# Designing a minibinder for an Arabidopsis thylakoid lumen protein

This site mixes greasy leucine, valine and phenylalanine side chains with polar amides and exposed backbone. A binder must cover the former while compensating the latter for the water it displaces. The target is the chloroplastic thylakoid lumenal 19 kDa protein of Arabidopsis thaliana, and the binder is a helical, 64-residue miniprotein. All structures and binding effects here are computed predictions, not measurements.

Target sequence: EGNQTYKIYYGTAASAANYGGYGGNSDRKTSAEYVYDVPEGWKERLVSKVEKGTNGTDSEFYNPKKKTEKEYLTFLAGFRQLAPRDVILNNLALSDVELQDLIAGADKVVSEERKDETGQVYYLYEIDGVGKHSLITVTCSKNRLYAHFVNAPAPEWNRDHDTLTHLRDSFKTVSSS

Starting binder: DREAQKRLAKEVREAYERAVREGKLLEFIAWVERLIREERSEEVKFFLQMYLSRGKQAYDALHN

Backbone model:
Amino acid sequence: EGNQTYKIYYGTAASAANYGGYGGNSDRKTSAEYVYDVPEGWKERLVSKVEKGTNGTDSEFYNPKKKTEKEYLTFLAGFRQLAPRDVILNNLALSDVELQDLIAGADKVVSEERKDETGQVYYLYEIDGVGKHSLITVTCSKNRLYAHFVNAPAPEWNRDHDTLTHLRDSFKTVSSS
Amino acid sequence: DREAQKRLAKEVREAYERAVREGKLLEFIAWVERLIREERSEEVKFFLQMYLSRGKQAYDALHN
């Protein structure tokens, strides 16, 4: 975080993002359903409508010098409240073989609950796995289950962990207080 | 038990992947809805609801 600067990504979830910057950042700011920070210099991977539907990924940004150092946001409609923290992580792993394998080999799997200033509840997970580190934040907002992932290979984690932790901490759903 | 849960999860995941490939998401959705109606475990229902939602979103994306 010392010399790293960030830009803010404004996500709509019902996404006009197929047009890139169409409608401008100010339009996205007023209609955003979630936000997170992106390190200056990272690139957007454009996620097609079909991929959003079939994989649930709404947005993704990556380090162009190491494409496996990245962050992305997923959501699923139809969830009004969170399940317990262990149930949430278990179910994410059951639906994601790479995450399941990461957890199975991990040196550290920890979680905590955090509330923001509006009372919105977030579950934070950290997985220090074999060769890869993952930070996951999960919340329910407006009938959607959101998950924000920050992933890095171990060398990039060791170098960039302050930046990557900043990204995890920056994810929020947008609500009126 | 945990091993039965892992077996179900694998079955559902593979069925979903086939349904996407073969254009049979409505059948997948109906199947998962039946599984949810019969399931007693809240944890397993949550997992199944994740795939029900994913199936519906995929169907909408492929047909809209």

Residues belong to the binder unless labelled as the target's. Helix 3 supplies most of the starting interface, with Phe46 and Met50 against target Phe79, while helix 1 reaches target Thr54 and Leu94. Each variant is built from, and compared with, the best design so far, called the working design.

## p.Ala58Ser and p.Asn64Glu

Q: Does the variant with p.Ala58Ser and p.Asn64Glu enhance binding to the target?

A: No, it reduces predicted binding. Terminal Glu64 forms a salt bridge with target Lys49, but Ser58 loses alanine's packing against target Thr54, and Leu62 leaves target Val50. The new polar contacts may not repay the lost packing.

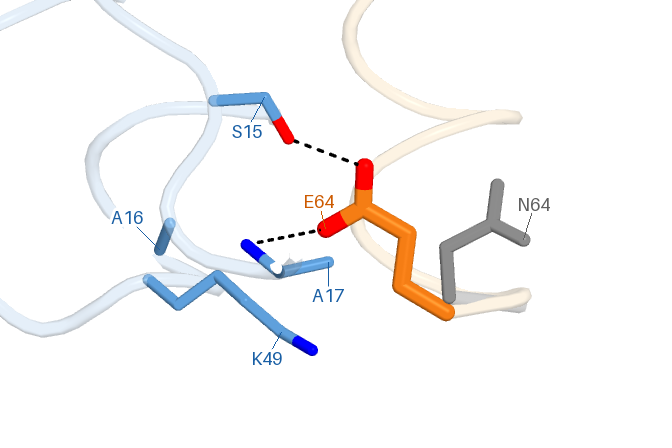
The p.Asn64Glu replacement, old side chain gray and new orange, with target Ser15, Ala17 and Lys49 in blue. Each close-up shows one of several predicted models, with close polar atoms joined by dashes; a bond that most other predictions lack is treated as absent in the text.

## p.Phe46Met, p.Met50Phe and p.Ser53Ile

Q: After p.Phe46Met, p.Met50Phe and p.Ser53Ile, does the binder bind more or less avidly?

A: Far less avidly, the prediction suggests. Phe46 nestles among target Phe79, Ala83, Ile88, Asn91 and Leu145, whereas Met46 touches only target Val87. Phe50 picks up target Leu145, but Ile53 lacks the hydroxyl that bonds to the backbone of target Ala77.

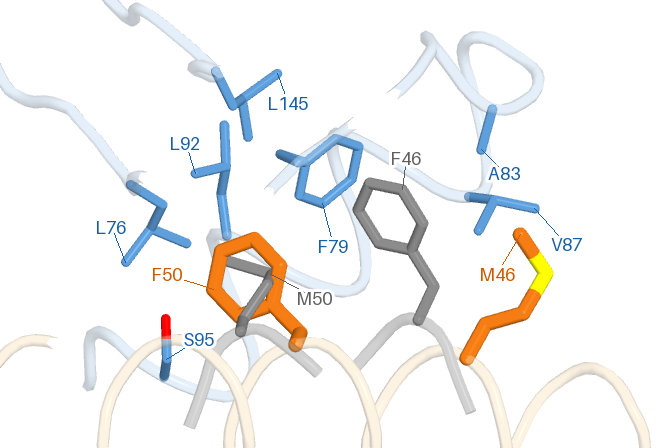
The p.Met50Phe and p.Phe46Met replacements among target Leu76, Phe79, Val87 and Leu145.

## p.Glu43Tyr, p.Ser53Tyr and p.Arg54Gln

Q: Is the variant with p.Glu43Tyr, p.Ser53Tyr and p.Arg54Gln a weaker or stronger partner?

A: Much weaker, as modelled. Both tyrosines find packing, but position 43 gives up hydrogen bonds to target Asn90 and Asn91, and position 53 its bond to target Ala77. Gln54's new bond to the backbone of target Gly53 apparently cannot compensate.

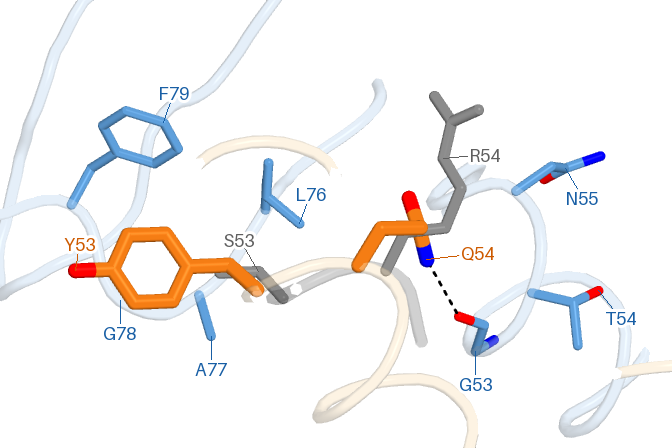
The p.Ser53Tyr and p.Arg54Gln replacements near target Gly53, Leu76, Ala77 and Phe79.

## p.Met50Arg, p.Arg54Thr and p.Ala61Trp

Q: Do p.Met50Arg, p.Arg54Thr and p.Ala61Trp affect binding?

A: They seem to: predicted binding weakens sharply. The binder cannot be placed reliably, so its new contacts are unknown. Putting charged arginine where Met50 meets target Leu76 and Phe79 is one plausible cost.

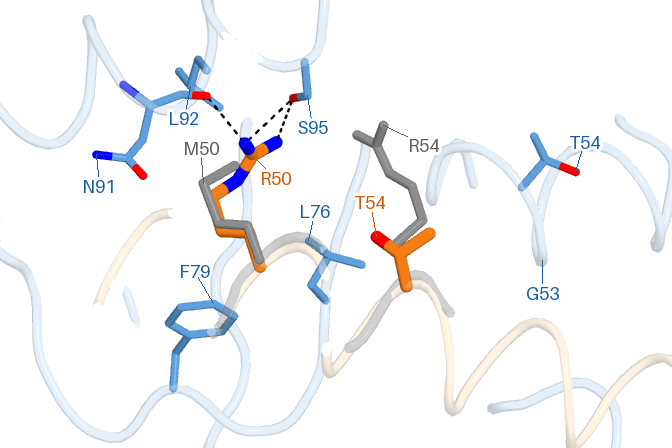
The p.Met50Arg and p.Arg54Thr replacements with target Thr54, Leu76 and Phe79.

## p.Arg13Met and p.Tyr16Glu

Q: Would p.Arg13Met and p.Tyr16Glu likely compromise the binder's hold?

A: Yes, severely, according to the prediction. In helix 1, Arg13 and Tyr16 hydrogen-bond to the backbone of target Leu94 and Thr54, respectively. Met13 merely rests against target Ser95, and Glu16 hardly reaches the target. Neither new side chain is a typical hydrogen-bond donor, which may contribute.

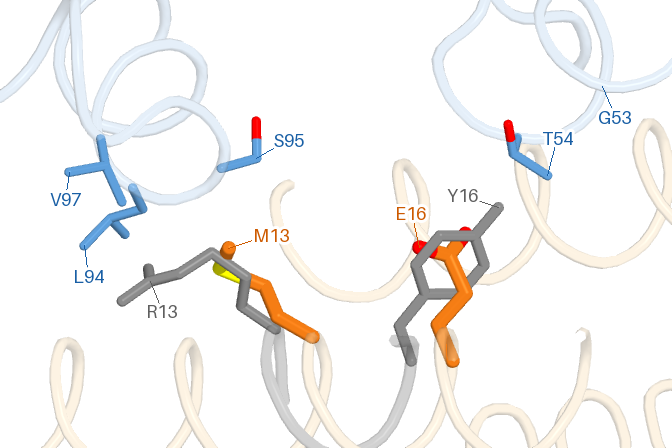
The p.Arg13Met and p.Tyr16Glu replacements beside target Thr54, Leu94 and Ser95.

## p.Tyr16Gln and p.Ala61Trp

Q: Does the variant with p.Tyr16Gln and p.Ala61Trp enhance binding?

A: No, computed binding falls steeply. Gln16 still bonds to target backbone, and Trp61 reaches target Ser15, Ala16 and Lys52. However, Ala58 loses target Gly53 and Thr54, and Leu62 loses target Val50, suggesting that the bulky indole displaces the end of helix 3.

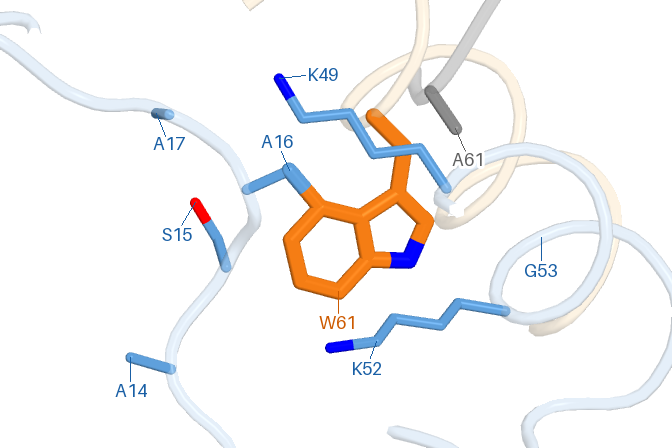
The p.Ala61Trp replacement near target Ser15, Ala16, Lys49 and Lys52.

## p.Ala30Arg and p.Phe47Tyr

Q: After p.Ala30Arg and p.Phe47Tyr, does the binder bind more or less avidly?

A: More avidly, the prediction suggests, and both replacements enter the working design. Tyr47 keeps phenylalanine's packing against target Leu94 and Ser95 and adds target Asn91. A ring with a polar tip may suit this mixed surface. Position 30, in helix 2, makes no lasting target contact, though an indirect contribution remains possible.

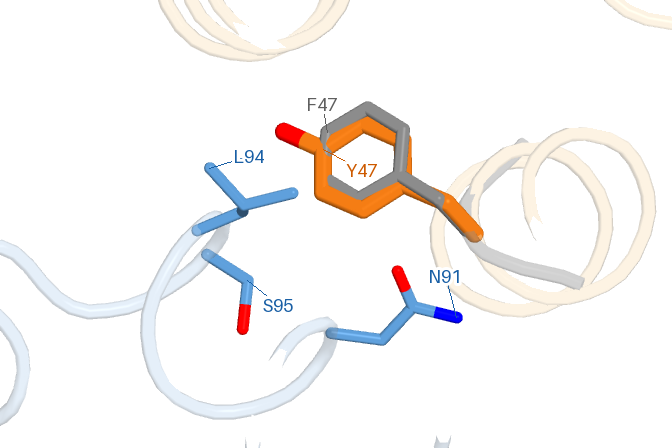
The p.Phe47Tyr replacement beside target Asn91, Leu94 and Ser95.

## p.Phe46His and p.Tyr51Met

Q: Is the variant with p.Phe46His and p.Tyr51Met a weaker or stronger partner?

A: Slightly stronger, as modelled, and both replacements are kept. His46 retains target Phe79 and Ala83, loses target Ile88 and Leu145, and hydrogen-bonds to target Asn91. That bond may offset the reduced packing. Met51 only grazes target Ser95, which Tyr51 lay against.

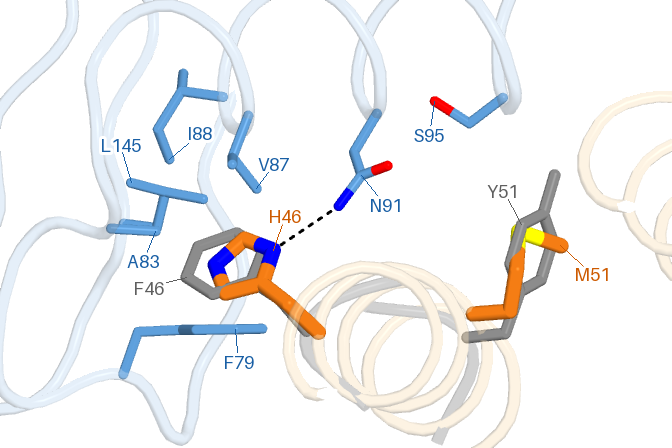
The p.Phe46His and p.Tyr51Met replacements with target Phe79, Ala83, Asn91 and Ser95.

## p.His46Phe and p.Met51Leu

Q: Do p.His46Phe and p.Met51Leu affect binding?

A: They seem to: predicted binding weakens greatly, and no dependable bound arrangement emerges. Phenylalanine cannot make histidine's hydrogen bond to target Asn91, yet earlier designs accommodate it. Branched Leu51, or the combination, may be responsible; the contacts cannot settle this.

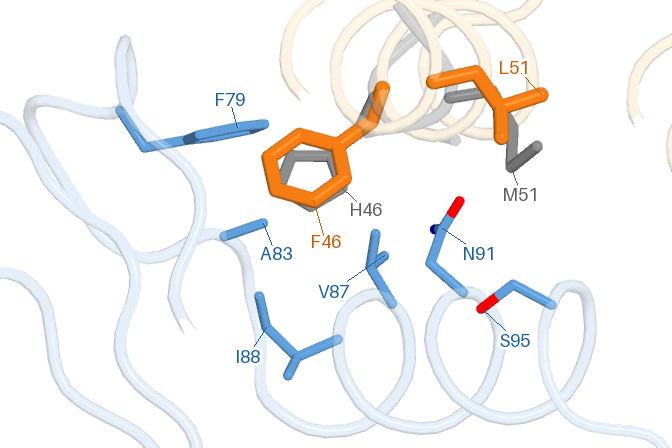
The p.His46Phe and p.Met51Leu replacements with target Phe79, Asn91 and Ser95.

## p.Tyr47Asn and p.Gln49Val

Q: Would p.Tyr47Asn and p.Gln49Val likely compromise the binder's hold?

A: Yes, a large loss is expected. Asn47 adds hydrogen bonds to target Asn91 and Ser95, and Val49 keeps touching target Phe79, but Arg13 and Glu43 lose packing. A small amide may substitute poorly for a broad aromatic face.

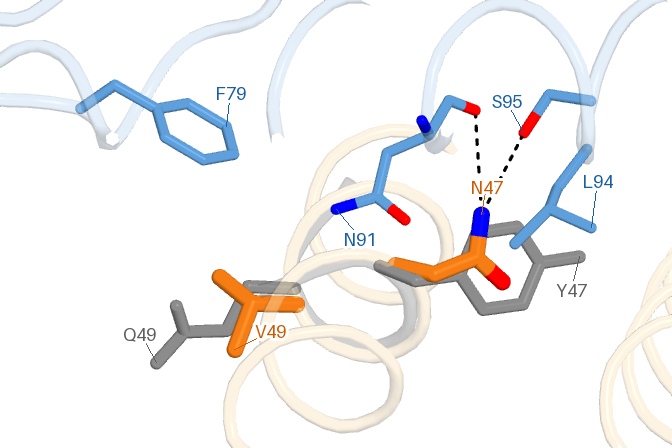
The p.Tyr47Asn and p.Gln49Val replacements near target Phe79, Asn91, Leu94 and Ser95.

## p.Tyr16Gln, p.Arg54Tyr and p.Ala58Tyr

Q: Does the variant with p.Tyr16Gln, p.Arg54Tyr and p.Ala58Tyr enhance binding?

A: No, it greatly reduces predicted binding. Tyr54 packs broadly, including against target Leu76 and Ser95. However, Gln16 loses the bond to target Thr54, and Tyr58 loses the backbone-to-backbone bond with target Gly53, perhaps because its ring prevents close approach.

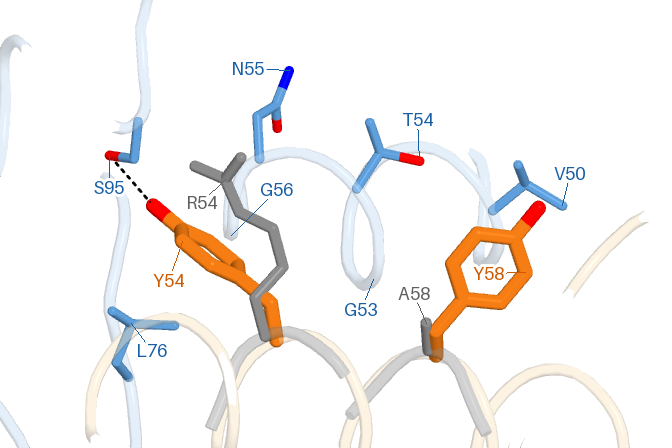
The p.Arg54Tyr and p.Ala58Tyr replacements among target Val50, Gly53, Leu76 and Ser95.

## p.Met50Ala and p.Gln57Tyr

Q: After p.Met50Ala and p.Gln57Tyr, does the binder bind more or less avidly?

A: Far less avidly, by prediction. Alanine is too short to reproduce Met50's packing against target Leu76, Phe79, Asn91 and Leu92. Tyr57 touches target Gly53 and Phe75 but forfeits glutamine's bonds to the backbone of target Phe75 and Ala77. Either loss could matter.

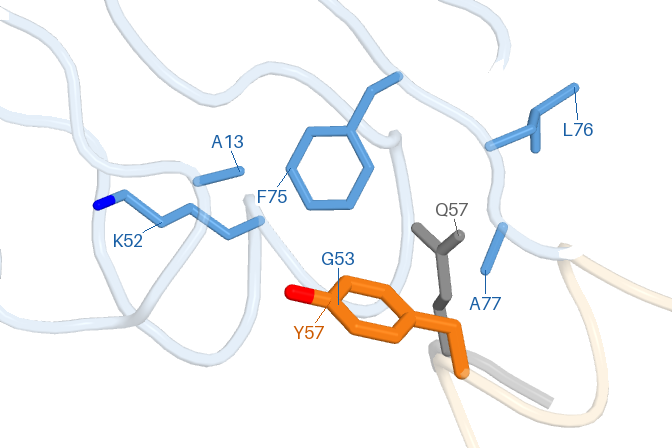
The p.Gln57Tyr replacement beside target Gly53, Phe75 and Ala77.

## p.His46Met and p.Arg54Ser

Q: Is the variant with p.His46Met and p.Arg54Ser a weaker or stronger partner?

A: Much weaker, it appears from the model. Met46 adds packing against target Ile88 but loses the hydrogen bond to target Asn91. Ser54 bonds to the backbone of target Gly53 and Thr54 instead of target Ser95. Both replacements thus remove polar links to the same target helix, possibly loosening that side.

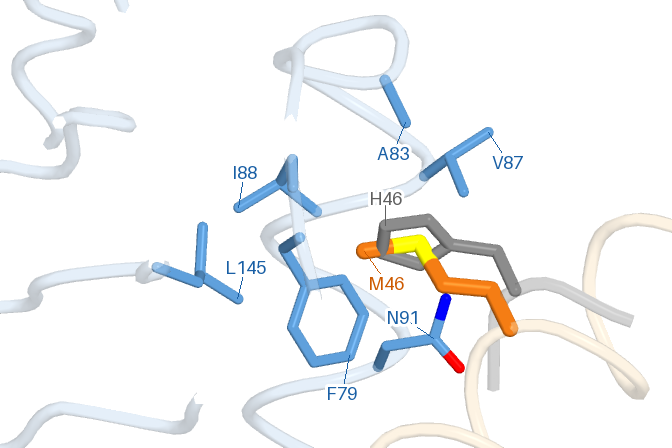
The p.His46Met replacement among target Phe79, Ala83, Ile88 and Asn91.

## p.Tyr16His, p.His46Tyr and p.His63Asn

Q: Do p.Tyr16His, p.His46Tyr and p.His63Asn affect binding?

A: They seem to: computed binding weakens. His16 touches target Thr54 without tyrosine's hydrogen bond, and the longer Tyr46 bonds to the backbone of target Gln81 instead of target Asn91. These exchanges are likelier causes than position 63, which has no persistent target contact.

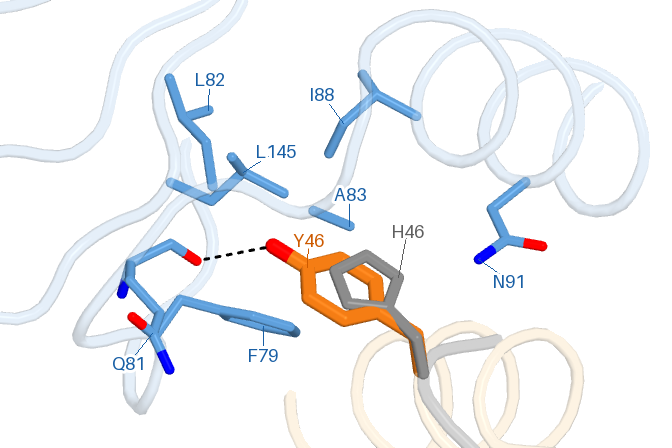
The p.His46Tyr replacement near target Phe79, Gln81 and Asn91.

## p.Arg2Lys and p.Phe28Tyr

Q: Would p.Arg2Lys and p.Phe28Tyr likely compromise the binder's hold?

A: Unlikely; the predicted hold stays about the same, and neither replacement is kept. Arg2 only brushes target Asn90, while Lys2 and either ring at position 28 make no steady contact. Conservative changes outside the main interface plausibly matter little.

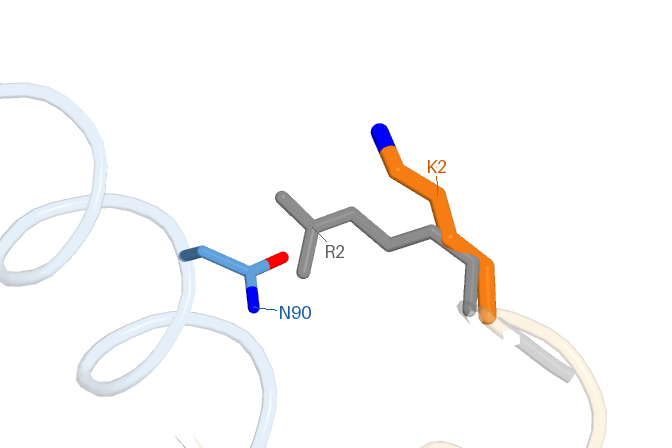
The p.Arg2Lys replacement with target Asn90.

## p.Gln5His, p.Lys6Glu and p.Glu39Thr

Q: Does the variant with p.Gln5His, p.Lys6Glu and p.Glu39Thr enhance binding?

A: Yes, predicted binding improves slightly, and all three join the working design. Where Gln5 scarcely engages, His5 hydrogen-bonds to target Asn91 and leans on target Leu94, using both the polarity and the flat face of its ring. His46 also gains target Val87. Glu6 stays marginal and loop residue Thr39 makes no lasting contact, but no replacement is tested alone.

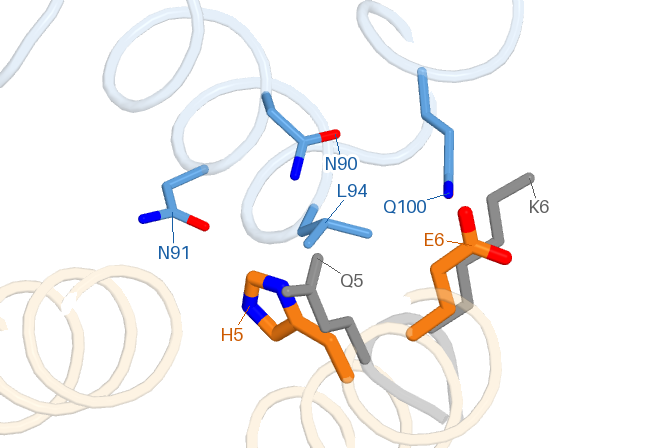
The p.Gln5His and p.Lys6Glu replacements near target Asn90, Asn91, Leu94 and Gln100.

## p.Gln49Glu, p.Gln57Val and p.Asn64Glu

Q: After p.Gln49Glu, p.Gln57Val and p.Asn64Glu, does the binder bind more or less avidly?

A: Much less avidly, the model suggests. Glu49 still meets target Phe79, and Glu64 forms a salt bridge with target Lys49. Val57 touches target Gly53 but cannot supply glutamine's hydrogen bonds to target Phe75 and Ala77, a likely cost.

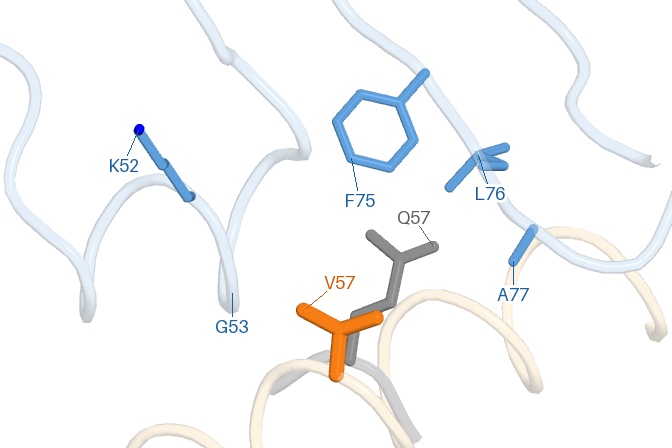
The p.Gln57Val replacement beside target Gly53, Phe75 and Ala77.

## p.Val20Leu, p.Gln49Tyr and p.Met50Trp

Q: Is the variant with p.Val20Leu, p.Gln49Tyr and p.Met50Trp a weaker or stronger partner?

A: Far weaker, as predicted. Leu20 reaches target Thr54, and Trp50 adds target Leu145 and a bond to target Ser95. Yet Tyr49 nearly leaves target Phe79, and His5 and Glu43 lose their bonds to target Asn91. The larger side chains may shift the binder out of position.

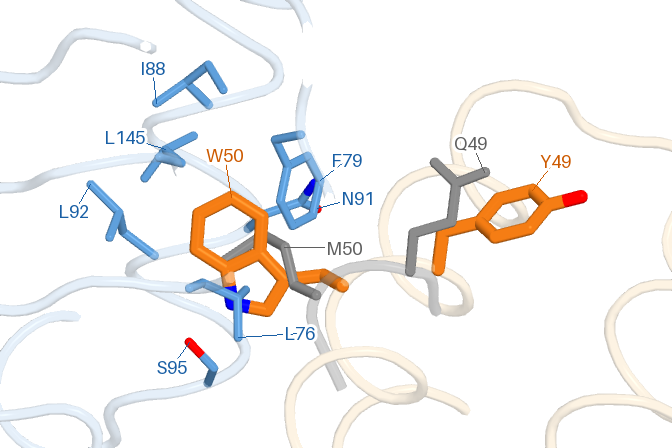
The p.Met50Trp and p.Gln49Tyr replacements among target Phe79, Asn91, Ser95 and Leu145.

## The final design

The best design carries p.Gln5His, p.Lys6Glu, p.Ala30Arg, p.Glu39Thr, p.Phe46His, p.Phe47Tyr and p.Tyr51Met. It is predicted to bind far better than the start, with a confidently modelled interface.

Final binder: DREAHERLAKEVREAYERAVREGKLLEFIRWVERLIRETRSEEVKHYLQMMLSRGKQAYDALHN

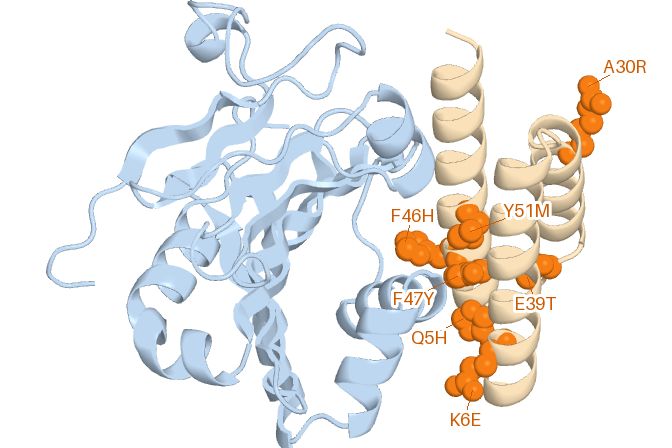
The final complex, target pale blue and binder pale orange, with side chains that differ from the start as orange spheres.

## What this target wants from a binder

Because the replacements come in groups, preferences at single positions are inferences. Around target Asn91 and Leu94, the predictions favor rings with polar character: His5, His46 and Tyr47, supported by Glu43's hydrogen bonds. Against target Leu76 and Phe79 they favor flexible, nonpolar Met50; variants with smaller, charged or aromatic residues there all fare much worse.

They also favor side chains that hydrogen-bond to exposed target backbone, namely Arg13, Tyr16, Ser53, Arg54 and Gln57, and small alanines at 58 and 61, where helix 3 approaches target Gly53 and Lys49. They discourage adding bulk there, or trading established backbone bonds for extra packing or a terminal salt bridge.